An isoleucine, with two tyrosines for company, lay amid the β-strands that made up this site on a putative LAGLIDADG homing endonuclease from Ulotrichales. All structures and binding outcomes here were computed, not measured.

The target sequence: MLKSIKQNENKPCTFGAGQKGDCQKYISIHAPKAKKAVSEEEFGHFLAGLIDSDGSIAKPGYVQIDFHTNDISVAYYIKKRIGYGKISQEKKRFSVRYRCTPTPGLVLIADLIRNKLKHSSKIDQFNSRLVPKLNCDPTTYTDCDILQNHWLAGFIQGDGCLSILQCKNRNKTSLKSTIVIQISQKTEKLLSLIQTYLGGYVGYRKSQDTFYYITGSFTSAVLFINYLDRFQLMGNKLTQYWLWRKAYLVFQTGLHLTPKGEAKLSLKKAQLSKLRANKLETLSQDDLDYRLQAKLKRKAKRSASTVTE

The starting 70-residue minibinder: MRRELREEFEEFMEDLEERLEEEPGFDDEELFEEFLHYMMQEVGVDFDELEEAMERFDSFEDIFEYLARR

A model of the two together, with the target as the first chain:
Amino acid sequence: MLKSIKQNENKPCTFGAGQKGDCQKYISIHAPKAKKAVSEEEFGHFLAGLIDSDGSIAKPGYVQIDFHTNDISVAYYIKKRIGYGKISQEKKRFSVRYRCTPTPGLVLIADLIRNKLKHSSKIDQFNSRLVPKLNCDPTTYTDCDILQNHWLAGFIQGDGCLSILQCKNRNKTSLKSTIVIQISQKTEKLLSLIQTYLGGYVGYRKSQDTFYYITGSFTSAVLFINYLDRFQLMGNKLTQYWLWRKAYLVFQTGLHLTPKGEAKLSLKKAQLSKLRANKLETLSQDDLDYRLQAKLKRKAKRSASTVTE
Amino acid sequence: MRRELREEFEEFMEDLEERLEEEPGFDDEELFEEFLHYMMQEVGVDFDELEEAMERFDSFEDIFEYLARR
Repeated sequence: MLKSIKQNENKPCTFGAGQKGDCQKYISIHAPKAKKAVSEEEFGHFLAGLIDSDGSIAKPGYVQIDFHTNDISVAYYIKKRIGYGKISQEKKRFSVRYRCTPTPGLVLIADLIRNKLKHSSKIDQFNSRLVPKLNCDPTTYTDCDILQNHWLAGFIQGDGCLSILQCKNRNKTSLKSTIVIQISQKTEKLLSLIQTYLGGYVGYRKSQDTFYYITGSFTSAVLFINYLDRFQLMGNKLTQYWLWRKAYLVFQTGLHLTPKGEAKLSLKKAQLSKLRANKLETLSQDDLDYRLQAKLKRKAKRSASTVTE
Repeated sequence: MRRELREEFEEFMEDLEERLEEEPGFDDEELFEEFLHYMMQEVGVDFDELEEAMERFDSFEDIFEYLARR
């Protein structure tokens, strides 16, 4: 199909890789219950996606994954699931780092992610840094349907941006709002893979020497929602997703073209922006001290209530 | 702002408006998506800058004018 800049060859209402079509613009009004990867295979794909986005395998042969401060709960989940590693806070960046150095933990991670990594630099790191240290089997790129496992959820968890955009007046169009997925990467290959399955655009920014994936289409939004409902994000990012999903329901009904729908989207946009903000980065020391004291007061109050209740 | 960049943007917007009128499969959401892609690729802004500009300005032209100067 060559009717638009989007270079997706599959137009019919056929569900699958590279699918593009207007007939798939509807989602259920009922979001699924929150769930996590159950099996080691499912978790391995999610972990590989995290490492492909915000992780690294350092030269000494240890594994680390960086998280936004707002997702420290995800870092603790990873530590609990693997059973090894330490979590530290990078104060100046307002980020959290999971790091695994013990050999038993590295063996577990290697087994979980082998043949599930897709980023060429992470594959090279695994094979040059983990394999010699652990004397284990190497990893290779495996071509698979990324819509059928948790890898993409792990990748979006790390590098994905879910957004709602509003522009009060646009020349010669009635659409004032749209829903967006954006991802930035140093290299193009994984973004082109995502484009193949989910549509959208891949481009390059000379000023930053980075590639990006972006889509604002409702067709792509539905494809992402159908995927992320099955293969879920975690923590703060999952909360962002639920808000973003609810915003799509406004677009789905056409209410976004009305003043009431635009106001509803504006509220959801503000809520989403607050969830994405690094609140610790913007807080003064007085605000942090106040929050700590309030937390301690609530904890003491709950302990007293537990005794009486 | 360079004259060539402004002239290229005007041609881009005219093309999009023509496509909106002439292509049955090209609608307002695809026009919006095309604008986002153009700003990131041809003007070279990042997504955070684009989000911020859309909160401050009322039209694609005003958003372009603001971001092309930076």

The binder laid its second and third helices across those strands, around target Ile214, Tyr201 and Tyr212. All mutations were in the binder, and residue numbers above 70 belong to the target. Each variant was built on and compared with the parent sequence, meaning the best design up to that point.

Gln41Tyr changed a helix 2 residue that rested against target Tyr212 and hydrogen-bonded to it through the binder backbone. Predicted binding was about the same, so the parent sequence stayed. Tyrosine kept the backbone bond but lost the packing, which suggested that this side-chain contact mattered little.

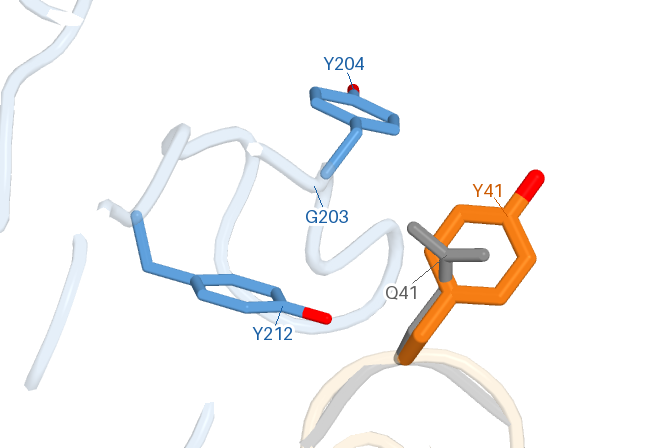
Gln41Tyr beside target Gly203, Tyr204 and Tyr212, with the old side chain gray, the new one orange and target residues blue. Only one of the repeated predictions is pictured each time, with dashes for its possible hydrogen bonds; the description keeps to bonds found in a majority of the models.

Glu34Arg reversed the charge of a helix 2 residue that packed against and hydrogen-bonded to target Tyr201. This variant was predicted to bind more tightly and became the parent sequence. Arginine made the same kinds of contact with Tyr201, so contacts alone did not explain the gain. A positive charge may have eased repulsion within this very acidic helix.

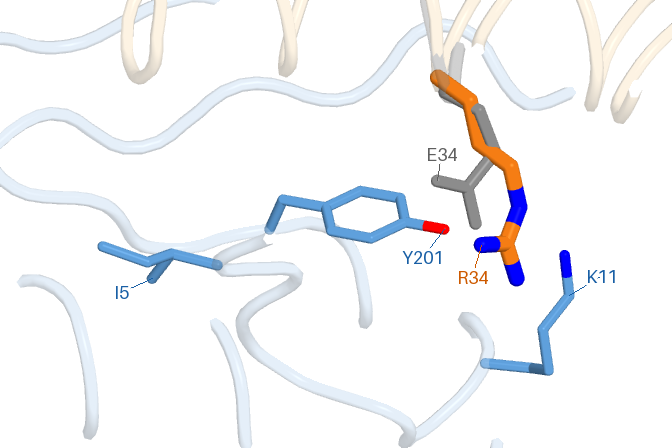
Glu34Arg with target Ile5, Lys11 and Tyr201.

Glu29Gln+Phe47Ser altered two interface residues. Glu29 leaned on target Phe218, while Phe47, in helix 3, covered Cys161, Ser163, Leu165, Val180, Gln182 and Ile214. The pair was predicted to bind far more weakly and was dropped. The binder could no longer be placed reliably on the target. Serine was probably too small and polar for that largely nonpolar patch, though Glu29Gln may have contributed.

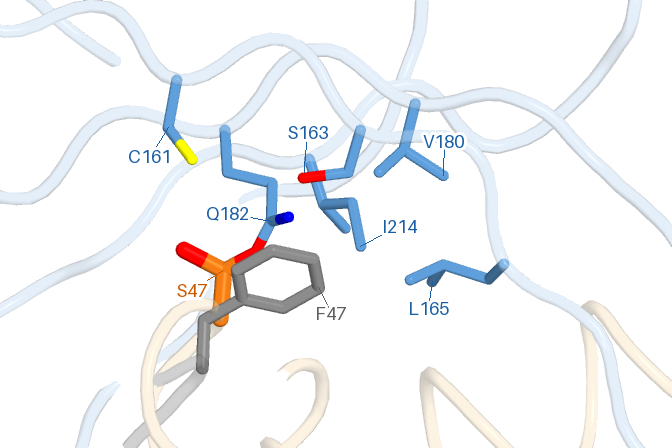
Phe47Ser with target Cys161, Ser163, Leu165, Val180, Gln182 and Ile214.

Leu31Ser replaced a helix 2 leucine that only grazed target Thr173. Modelled binding hardly moved, and leucine was retained. The binder shifted, leaving serine at the fringe of Lys176, so the position seemed peripheral.

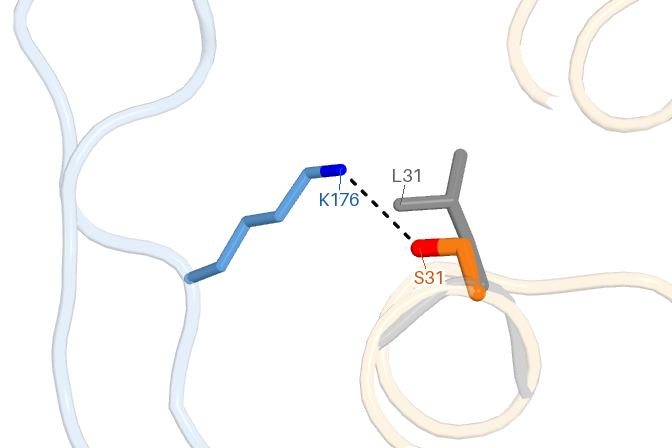
Leu31Ser near target Lys176.

In Glu42Asp+Phe60Leu, the helix 2 glutamate had no consistent target partner, whereas Phe60 in helix 4 lay against Cys167 and Asn169. The variant was predicted to bind more weakly and was set aside. Asp42 also found no partner, Leu60 merely brushed Cys167, and the shifted binder lost the salt bridge from Glu55 to target Lys269. Losing the ring may have hurt, but neither mutation was tested alone.

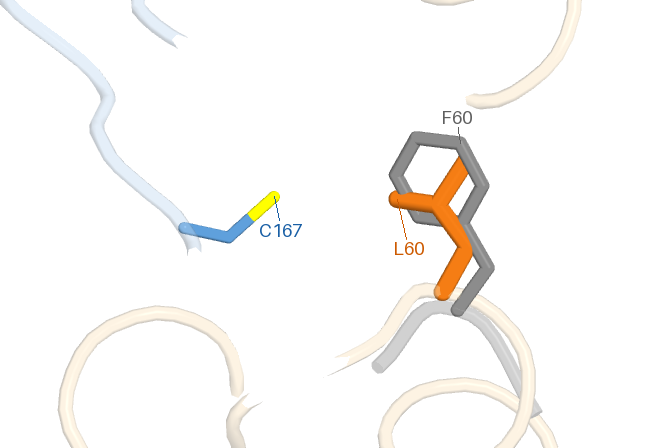
Phe60Leu near target Cys167.

Glu17Gln+Leu36Met changed a helix 1 residue just within reach of target Lys172 and a helix 2 leucine seated on Leu165 and Ile214. Predicted to bind more weakly, it was not kept. Gln17 made no lasting contact, and Met36 met Val180 and Ile214 in a shifted pose. Branched leucine may have fitted the strands better than flexible methionine, although the two mutations could not be separated.

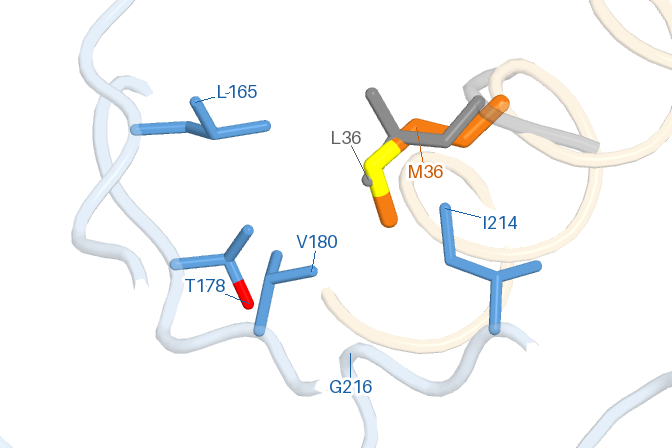
Leu36Met among target Leu165, Val180 and Ile214.

Val45Leu enlarged a residue in the loop between helices 2 and 3 that lightly touched target Arg205 and Gln208. The result was predicted to bind far more weakly, so valine stayed. Leucine made the same faint contacts, which left the large loss unexplained. One possibility was that it disturbed the binder's own packing at the turn.

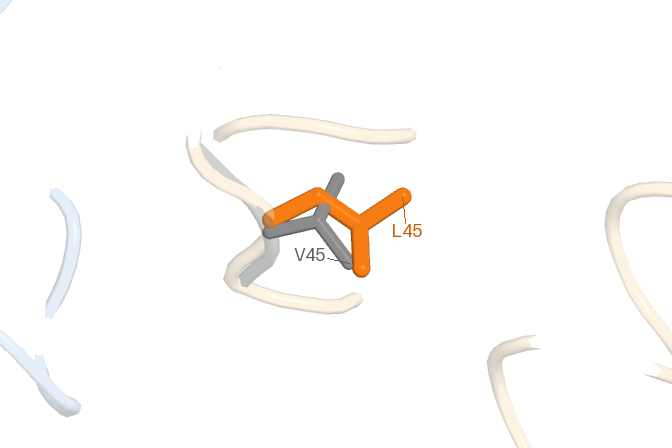
Val45Leu, with no target residue close enough to be drawn.

His37Tyr swapped a helix 2 ring that packed against target Tyr201 and Tyr212, with both side-chain and backbone hydrogen bonds to the latter. This variant was predicted to bind more weakly and was discarded. Tyr37 still touched both tyrosines but traded the Tyr212 bonds for one to the Val202 backbone. Its extra bulk probably drove the accompanying shift, in which binder Met40 left Gln182 and Gln41 stopped packing against Tyr212.

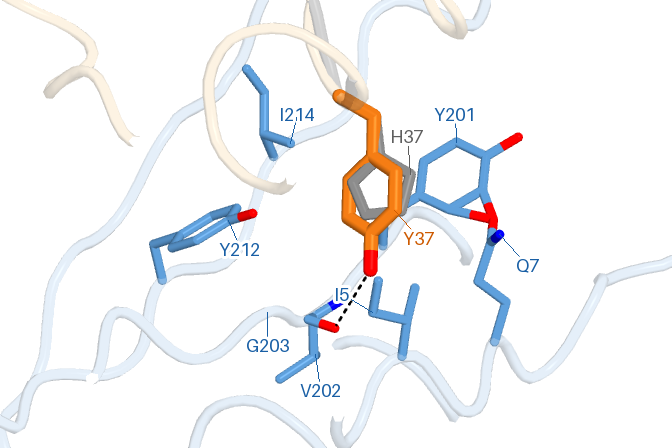
His37Tyr with target Tyr201, Val202 and Tyr212.

Asp27Thr+Phe32Ile involved a loop aspartate without a regular target contact and a helix 2 phenylalanine lying along Leu175, Ser177 and Thr178. The combination was predicted to bind more tightly, and both mutations entered the parent sequence. Thr27 stayed off the target, while Ile32 settled on Lys176, Ser177 and Thr178. The pose adjusted, bringing binder Asp28 and Leu31 against Lys176. A more compact hydrophobic residue may have let the helix sit closer, but an effect of Thr27 on the loop was also possible.

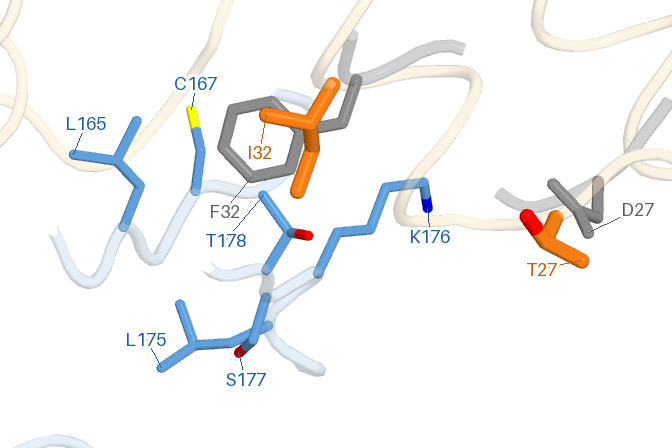
Asp27Thr+Phe32Ile with target Leu175, Lys176, Ser177 and Thr178.

His37Val+Asp46Trp removed the histidine that engaged target Tyr201 and Tyr212, along with a loop aspartate that skimmed Arg205 and Gln208. Computed binding was essentially unchanged, and neither mutation was carried forward. Val37 touched only Tyr201, while Trp46 spread over Gln208, Thr210, Tyr290 and Arg291. The new packing may have offset the lost hydrogen bonds, or histidine may have been replaceable by something smaller.

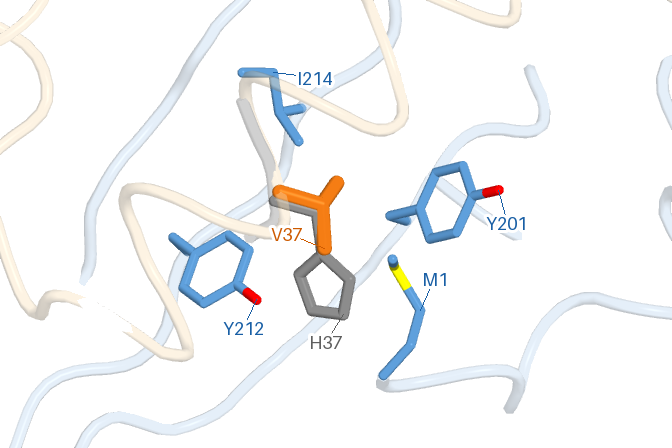
His37Val with target Tyr201, Tyr212 and Ile214.

Phe47His put a polar ring in place of the phenylalanine covering the patch around target Leu165, Val180 and Ile214. It was predicted to bind more weakly, and phenylalanine remained. His47 touched Cys161 and hydrogen-bonded to Gln182 but lost Ser163 and all three aliphatic partners. The hydrogen bond apparently could not repay the lost hydrophobic burial, a reading that also fitted the serine variant.

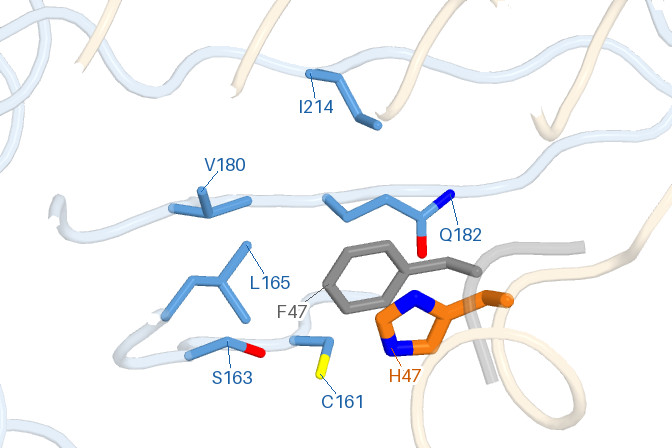
Phe47His with target Cys161, Leu165, Val180, Gln182 and Ile214.

Next came Glu17Asn+Phe60Trp. By then Glu17 hydrogen-bonded to target Asn169 and paired with Lys172, while Phe60 contacted Cys167, Lys168, Asn169 and Lys176. The variant was predicted to bind about as tightly as the parent sequence, which was kept. Asn17 lost its partners and Trp60 scarcely reached Cys167, but the binder repositioned, bringing Ile32 onto Cys167 and Glu51 onto Leu165. Those gains may have compensated, and the Phe60 contacts did not appear indispensable.

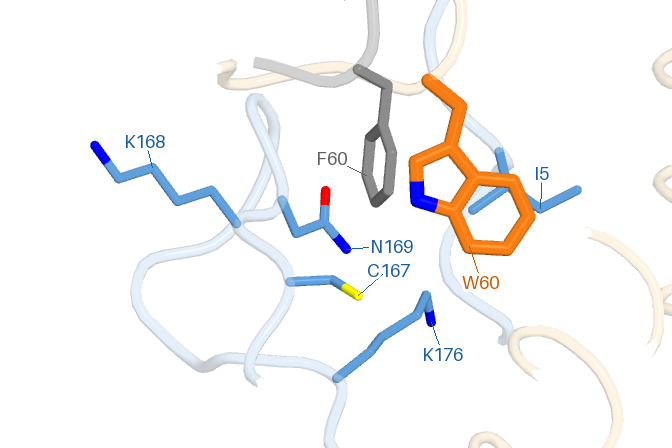
Phe60Trp with target Cys167, Lys168, Asn169 and Lys176.

Glu33Gln neutralized a helix 2 glutamate that lay against target Tyr201 and hydrogen-bonded to Thr215 and the backbone of Gly216 and Ser217. This small change gave a design predicted to bind far more weakly, and it was rejected. Gln33 bonded instead to Thr178 and the Ile179 backbone, and binder Leu36 and Phe47 both came off Ile214. A carboxylate accepts hydrogen bonds at both oxygens, so replacing one with a donor probably spoiled the match to this target loop.

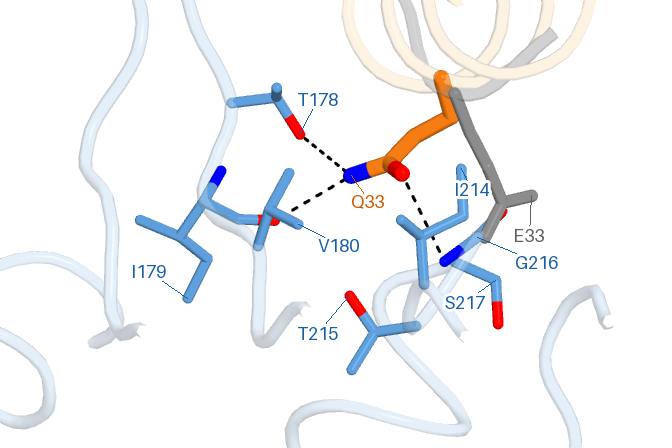
Glu33Gln with target Thr178, Ile179, Thr215, Gly216 and Ser217.

Gly44Asp added a side chain in the loop after helix 2, where glycine had offered only a backbone hydrogen bond to target Ser207. The variant was predicted to bind more tightly and was adopted. Asp44 formed a salt bridge and a backbone hydrogen bond with Arg205, and bonded to both the side chain and backbone of Ser207. A short acid seemed well suited to this cluster of positive charge and hydrogen-bond donors.

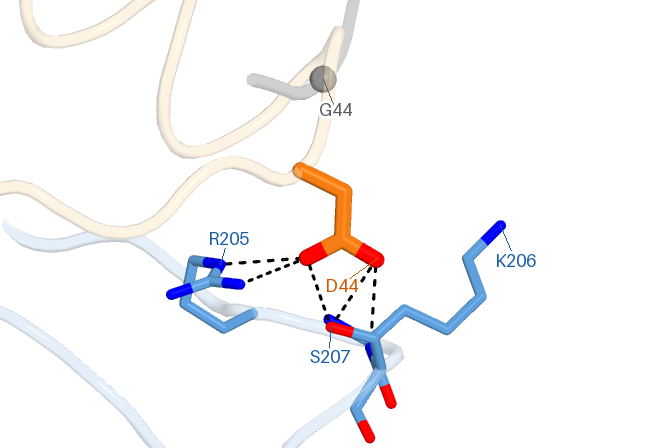
Gly44Asp with target Arg205, Lys206 and Ser207.

The best design overall carried Asp27Thr+Phe32Ile+Glu34Arg+Gly44Asp. It was predicted to bind far more tightly than the starting design, with a confidently modelled interface.

Its sequence: MRRELREEFEEFMEDLEERLEEEPGFTDEELIERFLHYMMQEVDVDFDELEEAMERFDSFEDIFEYLARR

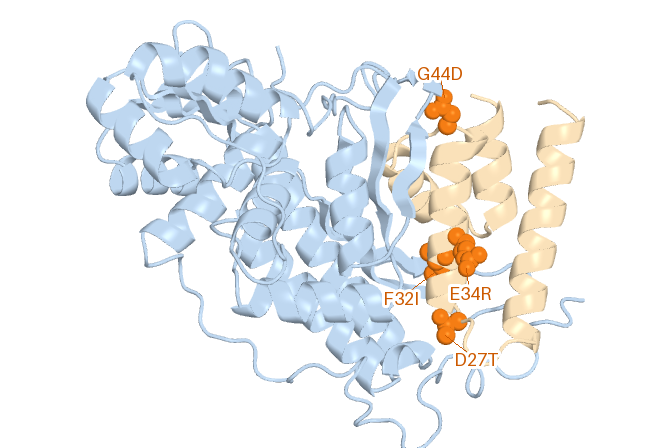
The final complex, with the target pale blue, the binder pale orange and the mutated side chains as orange spheres.

For this target, the predictions favored a hydrophobic center bordered by precisely placed acids. The clearest evidence came from single mutations in the binder: glutamate at 33 for the target's Thr215 to Ser217 stretch, a nonpolar ring at 47 over Val180 and Ile214, aspartate at 44 for Arg205 and Ser207, and arginine rather than glutamate at 34 beside Tyr201. Paired mutations gave softer support to a compact hydrophobic residue at 32, leucine at 36 and an aromatic ring at 60. The predictions argued against neutralizing Glu33, making position 47 polar, or enlarging His37 to tyrosine. They also strongly preferred valine to leucine at 45, even though neither made much contact with the target.